# Side-chain chemistry of a minibinder against a phage XkdN-like protein

A surface that mixes hydrophobic side chains with flexible, charged ones poses a difficult problem: a binder must cover the nonpolar groups while compensating any charges it takes out of water. The site considered here, on the phage XkdN-like protein of Acinetobacter, is of this kind, with aromatic residues lying among lysines and glutamates.

Target sequence: MSLINKFLEITEKPRFEVVEVEKLGKIGLRLLTIETRDEWLEAQKNDPKTAFPILMKNTVCDPDSGELVLQELETEQLRKLPAMVEKDLFSKICKANGIKTQVEAKQEEELKNSEAGQN

Starting minibinder, 93 residues: SMTIYEKLREALEEYVEESGDEDLSADDLADEIYKIMADIFDQEKDYDKDEFYKVVRPKLKKFPEDVQDKILEITYEAYKYGGFSAMVGFDEN

Predicted complex (target, then binder):
Amino acid sequence: MSLINKFLEITEKPRFEVVEVEKLGKIGLRLLTIETRDEWLEAQKNDPKTAFPILMKNTVCDPDSGELVLQELETEQLRKLPAMVEKDLFSKICKANGIKTQVEAKQEEELKNSEAGQN
Amino acid sequence: SMTIYEKLREALEEYVEESGDEDLSADDLADEIYKIMADIFDQEKDYDKDEFYKVVRPKLKKFPEDVQDKILEITYEAYKYGGFSAMVGFDEN
């Protein structure tokens, strides 16, 4: 398979992981692209109320097909999600995308130092 | 413009710089604020602004009152509008 075909395959097929989210059950989480990650980061700066709704619209999908399922909902509807569910869903979105937060990086460093001290 | 987390970091870094205290770290203070907010989000309650300030301000008593006010305003913006995801920073290139 040529490199150009590999690139097209990666960019055109939806990639997603199946996770279990508290109170939502089994869902799919599409991997962010450069475009959807940038859309989310821009919203965090300019319109914080829309940031997590944008993230949900671009990631939450059918666990069997990978088709996005929240795109037609409005920000106001999506913001009715319980805060504890938002926290759990966000953590899993970050994990699926290999996104380390500064808090997670600090916690991993502390754990690594503790394990090294034991060994 | 800045994200809510960037606003928090800026406020904490300013406080650390102005204090002149070698033992203070903006990273450590941000982690403390993160843990406070994680607990608030886990409570499944719907605080209004006055209730949020009453619950959170006592946890900030180590700070001067003007710094408490800045932190409360920023954390309330996360609580009310930005969501828990607004309390997290990311590594930057």

Each mutant is compared with the parent, the best design so far, and its swaps are carried forward only where stated. All structures and effects described are predictions from a model, and none has been checked by experiment.

## 1. E6W

In binder helix 1, E6 only grazes target K45. Swapping it for tryptophan is predicted to weaken binding. The model cannot place the mutant reliably, and so slight an original contact does not explain the loss.

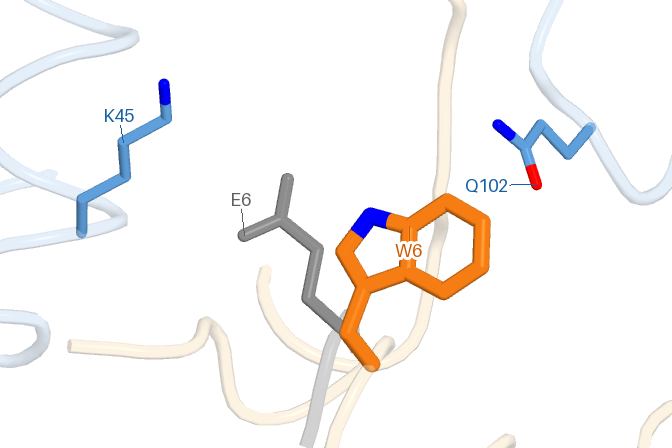
Binder swap E6W with target K45 and Q102, showing the old side chain in gray, the new in orange and target residues in blue. Each close-up shows one of several predicted models, with close polar atoms joined by dashes; the text counts only contacts that most of the models share.

## 2. E6I, D31A, F41D and E44W

Binder F41, in helix 2, rests against target A83, while binder E6, D31 and E44 lightly touch target K45, the V103/K106 pair and M84, respectively. Together the swaps are computed to be strongly unfavorable. No dependable complex emerges. Replacing a nonpolar contact with a carboxylate at position 41 is a plausible cause, but its effect is not isolated.

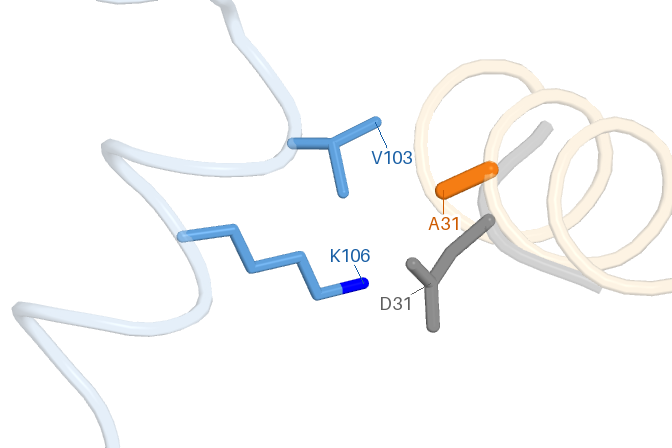
Binder swap D31A with target V103 and K106, the mutant overlaid on the parent's pose.

## 3. E6R, A38L, E77Q and Y81F

Binder Y81, in helix 4, makes a backbone hydrogen bond to target R79. Binder E6, A38 and E77 brush target K45, K87 and P48, respectively. This mutant is far less likely to bind, by the model. Its placement is uncertain, and no single swap can be blamed.

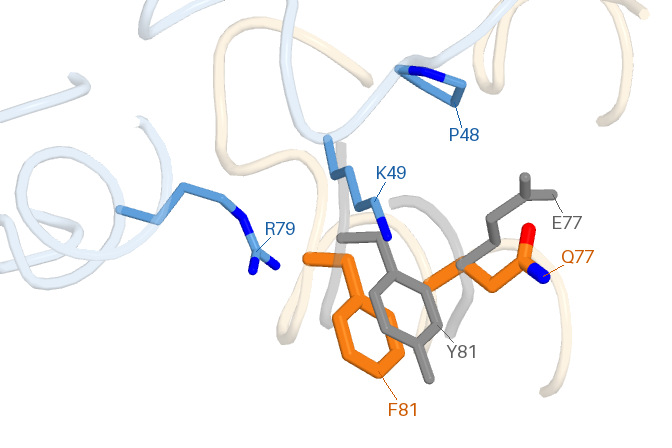
Binder swaps Y81F and E77Q with target P48, K49 and R79.

## 4. Y5T

Binder Y5, in helix 1, makes only marginal contact with target Q102. Threonine here is predicted to be severely damaging, and leaves the binding mode unresolved. The ring may support the binder's own fold, which a small, β-branched residue could unsettle.

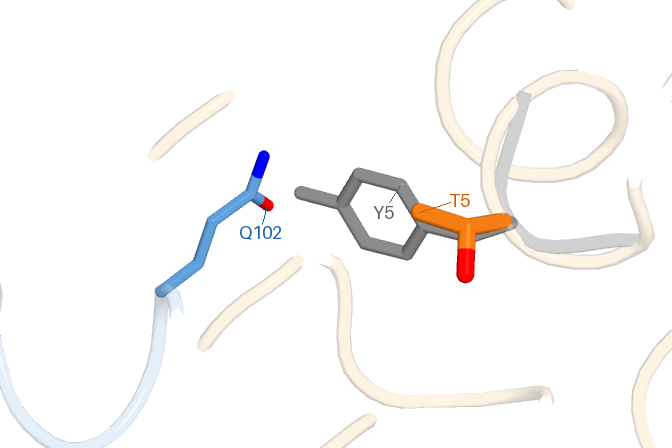
Binder swap Y5T with target Q102.

## 5. D31Q

In binder helix 2, D31 scarcely reaches target V103 and K106. Glutamine is predicted to be tolerated, without gain, so the parent stays. The longer side chain hydrogen-bonds to the backbone of target V103 and lies against K106, but these contacts may only repay the cost of ordering a flexible residue.

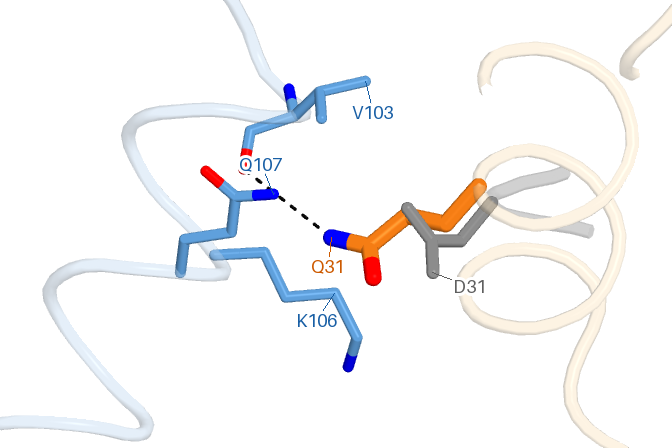
Binder swap D31Q with target V103, K106 and Q107.

## 6. S85F

S85, in the binder's C-terminal loop, sits against target F90. Phenylalanine is expected to hurt greatly. The model finds no convincing arrangement, which suggests that the ring is too large for the space serine occupies, even beside an aromatic partner.

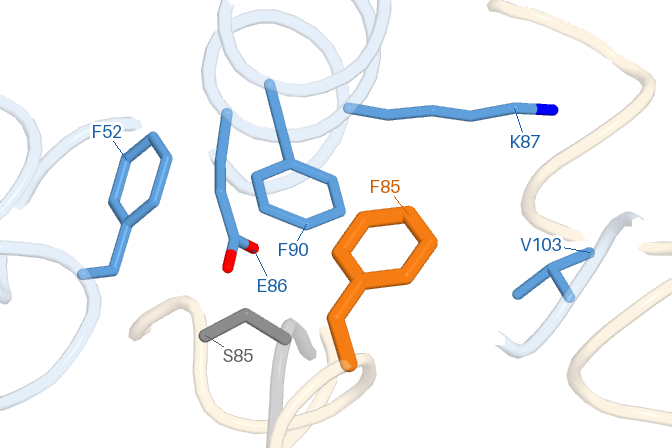
Binder swap S85F with target F52, E86, K87, F90 and V103.

## 7. G83S

Binder G83 follows helix 4 and skims target E86. The swap to serine is computed to be unfavorable, and the complex becomes poorly defined. Glycine may permit a backbone turn that leads the loop onto the target.

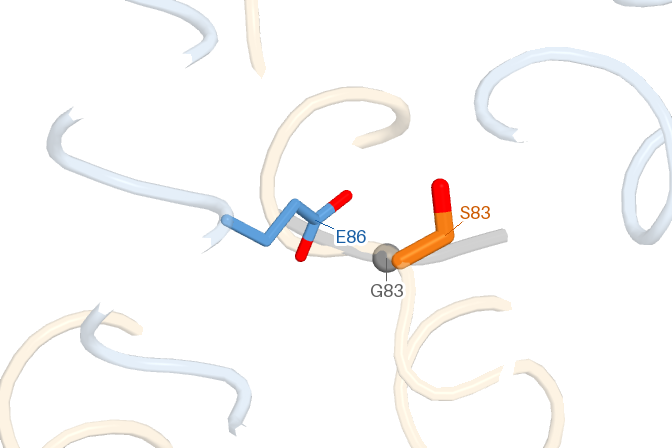
Binder swap G83S with target E86.

## 8. K7E, R9Y, E32M and Y81D

Binder K7, R9 and E32 have no lasting target contact, whereas Y81 bonds through its backbone to target R79. Predicted binding is essentially unchanged, and the swaps are set aside. Binder D81 forms a salt bridge with target R79 and leans on K49. An acid seems compatible with these basic neighbors, although the other swaps could mask a gain or a loss.

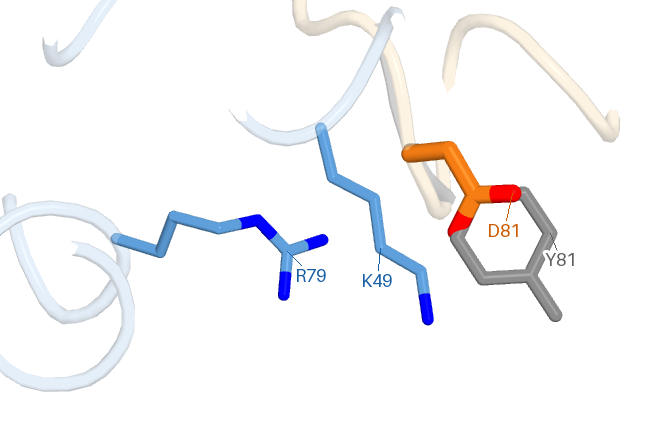
Binder swap Y81D with target K49 and R79.

## 9. M2Q

Near the binder's N-terminus, M2 glances off target K45. Glutamine is computed to be neutral and is not retained. It only brushes target Q44 and K45, as might be expected at the rim of an interface.

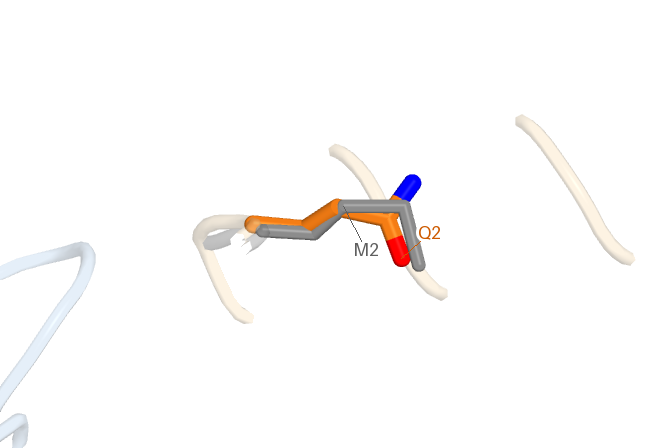
Binder swap M2Q, with no target residue near enough to draw.

## 10. D31Y

Tyrosine replaces binder D31, which lies just within reach of target V103 and K106. The swap is predicted to strengthen binding, and this mutant becomes the parent. Y31 lies against target K106, Q107 and E110 and hydrogen-bonds to E110. Elsewhere, binder F84 gains packing with target E86, and binder V88 with target V103. A rigid ring with a polar tip probably suits these long side chains, covering their methylene groups and reaching a partner that glutamine does not.

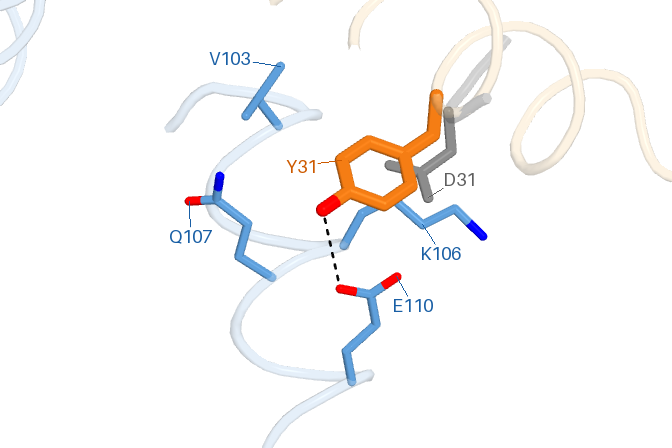
Binder swap D31Y with target V103, K106, Q107 and E110.

## 11. G89D

Binder G89, in the C-terminal loop, pairs backbone to backbone with target Q102. With aspartate the design is less likely to bind, by the model. The pairing survives, backbone bonding to Q102 is extended, and binder D42 gains packing with target K87. However, target E86 loses its packing with binder F84 and its bond to the backbone of binder S85. The swap may therefore shift the loop at the expense of contacts upstream.

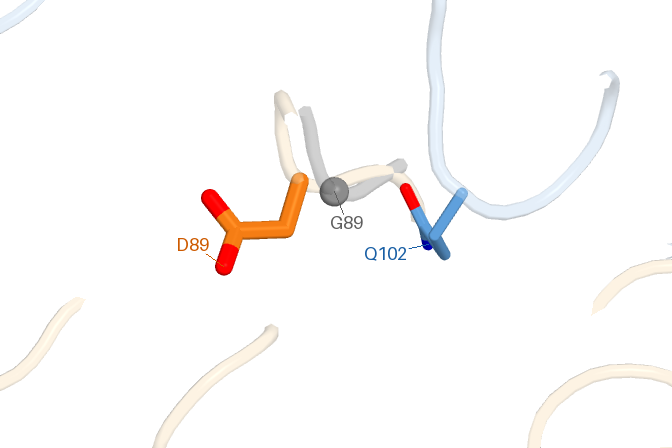
Binder swap G89D with target Q102.

## 12. D27Q

Binder D27, in helix 2, has a faint contact with target K106. Glutamine is expected neither to help nor to hurt, and the parent stands. Q27 hydrogen-bonds to target Q102 and rests on K106, contacts that perhaps offer little over those with water.

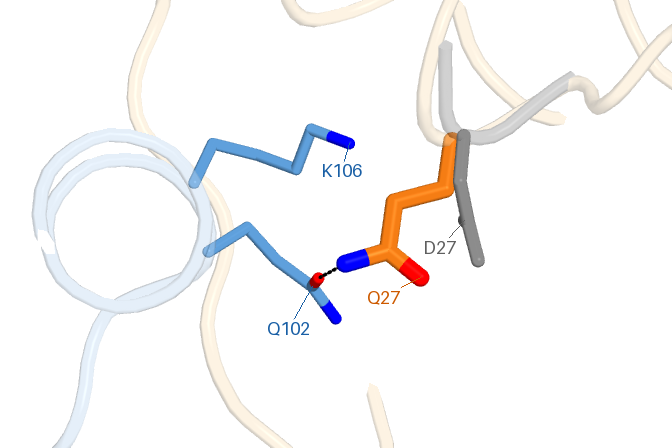
Binder swap D27Q with target Q102 and K106.

## 13. D27W, Y81Q, G82W and S85Y

In the current parent, binder Y81 lies against target K49, and binder S85 contacts target F90 while bonding to E86 through both backbone and hydroxyl. Binder D27 and G82 graze target K106 and P48, respectively. The combination is predicted to weaken binding sharply, and yields no trustworthy complex. Crowding at position 85 would agree with S85F, though the other swaps may contribute.

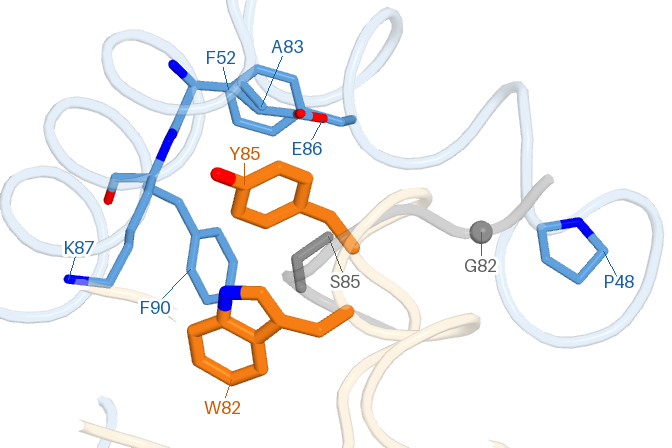
Binder swaps S85Y and G82W with target P48, F52, A83, E86, K87 and F90.

## 14. A38E

A38, in binder helix 2, hardly reaches target K87. Glutamate is predicted to be advantageous and joins Y31 in the parent. E38 forms a salt bridge with K87, probably because it supplies both the length to span the gap and the complementary charge. Leucine, tried here among other swaps, offers no such pairing.

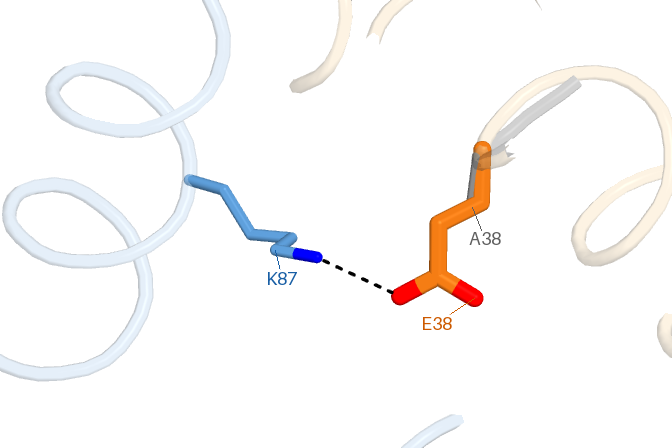
Binder swap A38E with target K87.

## 15. S85N

Asparagine replaces binder S85, which hydrogen-bonds to target E86 and touches target F90. The result is computed to be highly unfavorable. N85 keeps these interactions and also meets target F52, but binder F84 loses its packing with E86. The contacts hardly explain so large a penalty, though with S85F the result suggests that even modest extra bulk disturbs the loop.

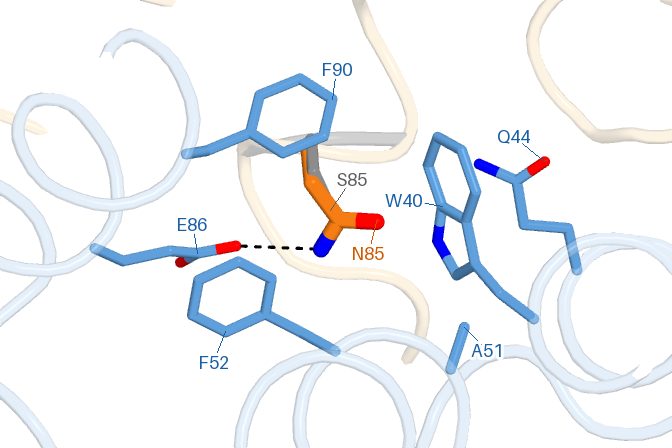
Binder swap S85N with target W40, Q44, A51, F52, E86 and F90.

## 16. Y81D, G82L, F84Y and S85W

Binder Y81 rests on target K49, and binder G82 skims target P48 and E86. Binder F84 and S85 both engage target E86, and also touch target K87 and F90, respectively. These swaps are expected to hurt badly.

Binder W85 spreads across target Q44, P48, A51, F52 and F90, binder L82 meets target P48, and binder Y84 reaches target F90. Backbone bonds also form from binder D81 to target R79 and from binder V88 to target Q102 and V103. Yet binder S1 and T3 lose their hold on target Q44, K45 and N46, and binder D28 approaches the like-charged target E110. The added bulk appears to reseat the binder, trading established contacts for local ones.

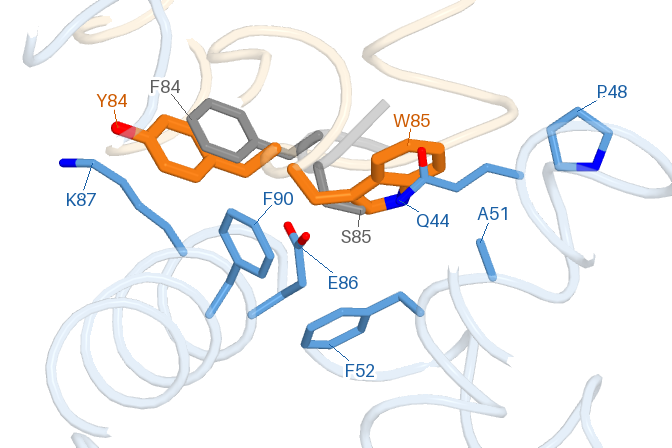
Binder swaps S85W and F84Y with target Q44, P48, A51, F52, E86, K87 and F90.

## 17. S1T, M2E, Y81E and F84M

Binder S1 hydrogen-bonds to target N46, and binder M2 brushes target Q44 and K45. Binder Y81 contacts target K49, while binder F84 lies against target E86 and K87, with a backbone bond to E86. The set is computed to be favorable, and all four swaps enter the parent.

T1 keeps the bond to target N46, and E2 remains peripheral. Binder M84 retains the backbone bond and the K87 packing, while E81 sits loosely by target P48, K49 and R79. No new close contact explains the gain. Added negative charge near basic target residues may help, but no swap can be credited alone.

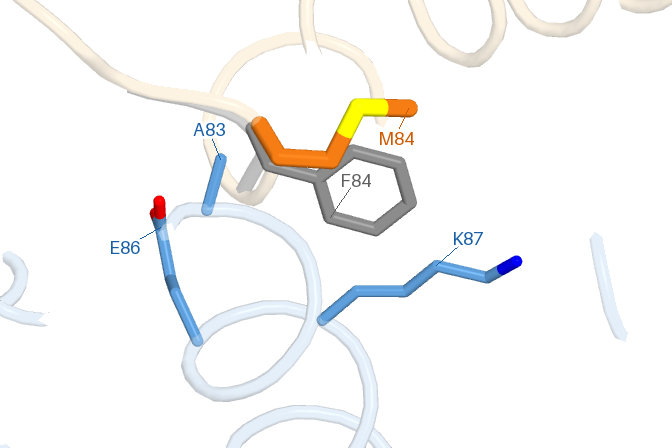
Binder swap F84M with target A83, E86 and K87.

## 18. E2M

Binder E2, in light contact with target Q44 and K45, reverts to methionine. The model predicts no appreciable change in binding, so the parent keeps glutamate. M2 only grazes target K45. The preceding gain therefore probably comes from one or more of S1T, Y81E and F84M.

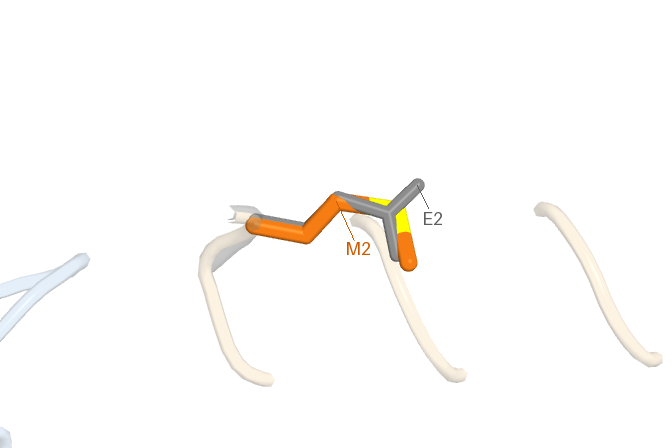
Binder swap E2M, with no target residue near enough to draw.

## The resulting design and the target's preferences

The best design is mutant 17, which carries S1T, M2E, D31Y, A38E, Y81E and F84M. By the model, it is far more likely to bind than the starting design, and its interface is predicted with confidence.

Final sequence: TETIYEKLREALEEYVEESGDEDLSADDLAYEIYKIMEDIFDQEKDYDKDEFYKVVRPKLKKFPEDVQDKILEITYEAYKEGGMSAMVGFDEN

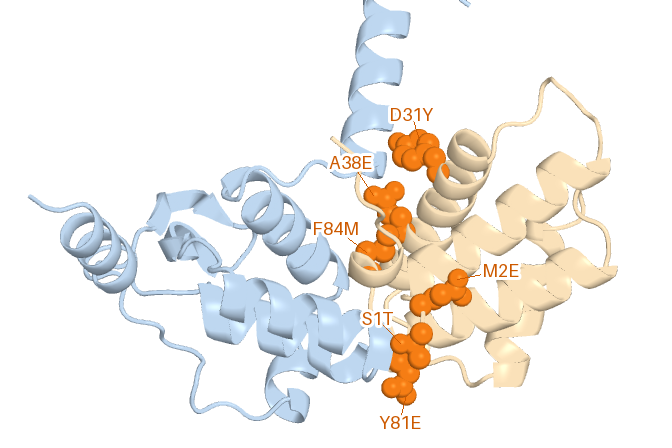
The final complex, with the target in pale blue, the binder in pale orange and side chains that differ from the start as orange spheres.

The predictions favor a binder whose helix 2 complements the target's long polar side chains. That means tyrosine at position 31 against target K106, Q107 and E110, and acids at 28 and 38 opposite target K106 and K87. Binder aromatics Y34 and F41 cover the nonpolar target V103 and A83.

The binder's C-terminal loop carries much of the remaining interface. Here the model prefers glycine at 83 and 89, and serine at 85 to bond with target E86, while accepting methionine or phenylalanine at 84 against target K87. Hydrophobic binder V88 and F90 together cover target W40, F90, I99, T101 and V103, and the loop backbone pairs with target K100 and Q102. At the edges, a small hydroxyl residue at binder position 1 bonds to target N46, an acid is accommodated at 81, and position 2 is permissive.

The predictions argue against enlarging binder S85, replacing these loop glycines, shrinking Y5 to threonine or placing tryptophan at 6, and, less certainly, against an acid at 41. They also give little reason to pursue extra contacts for their own sake, especially where these loosen the loop or the N-terminus from the target.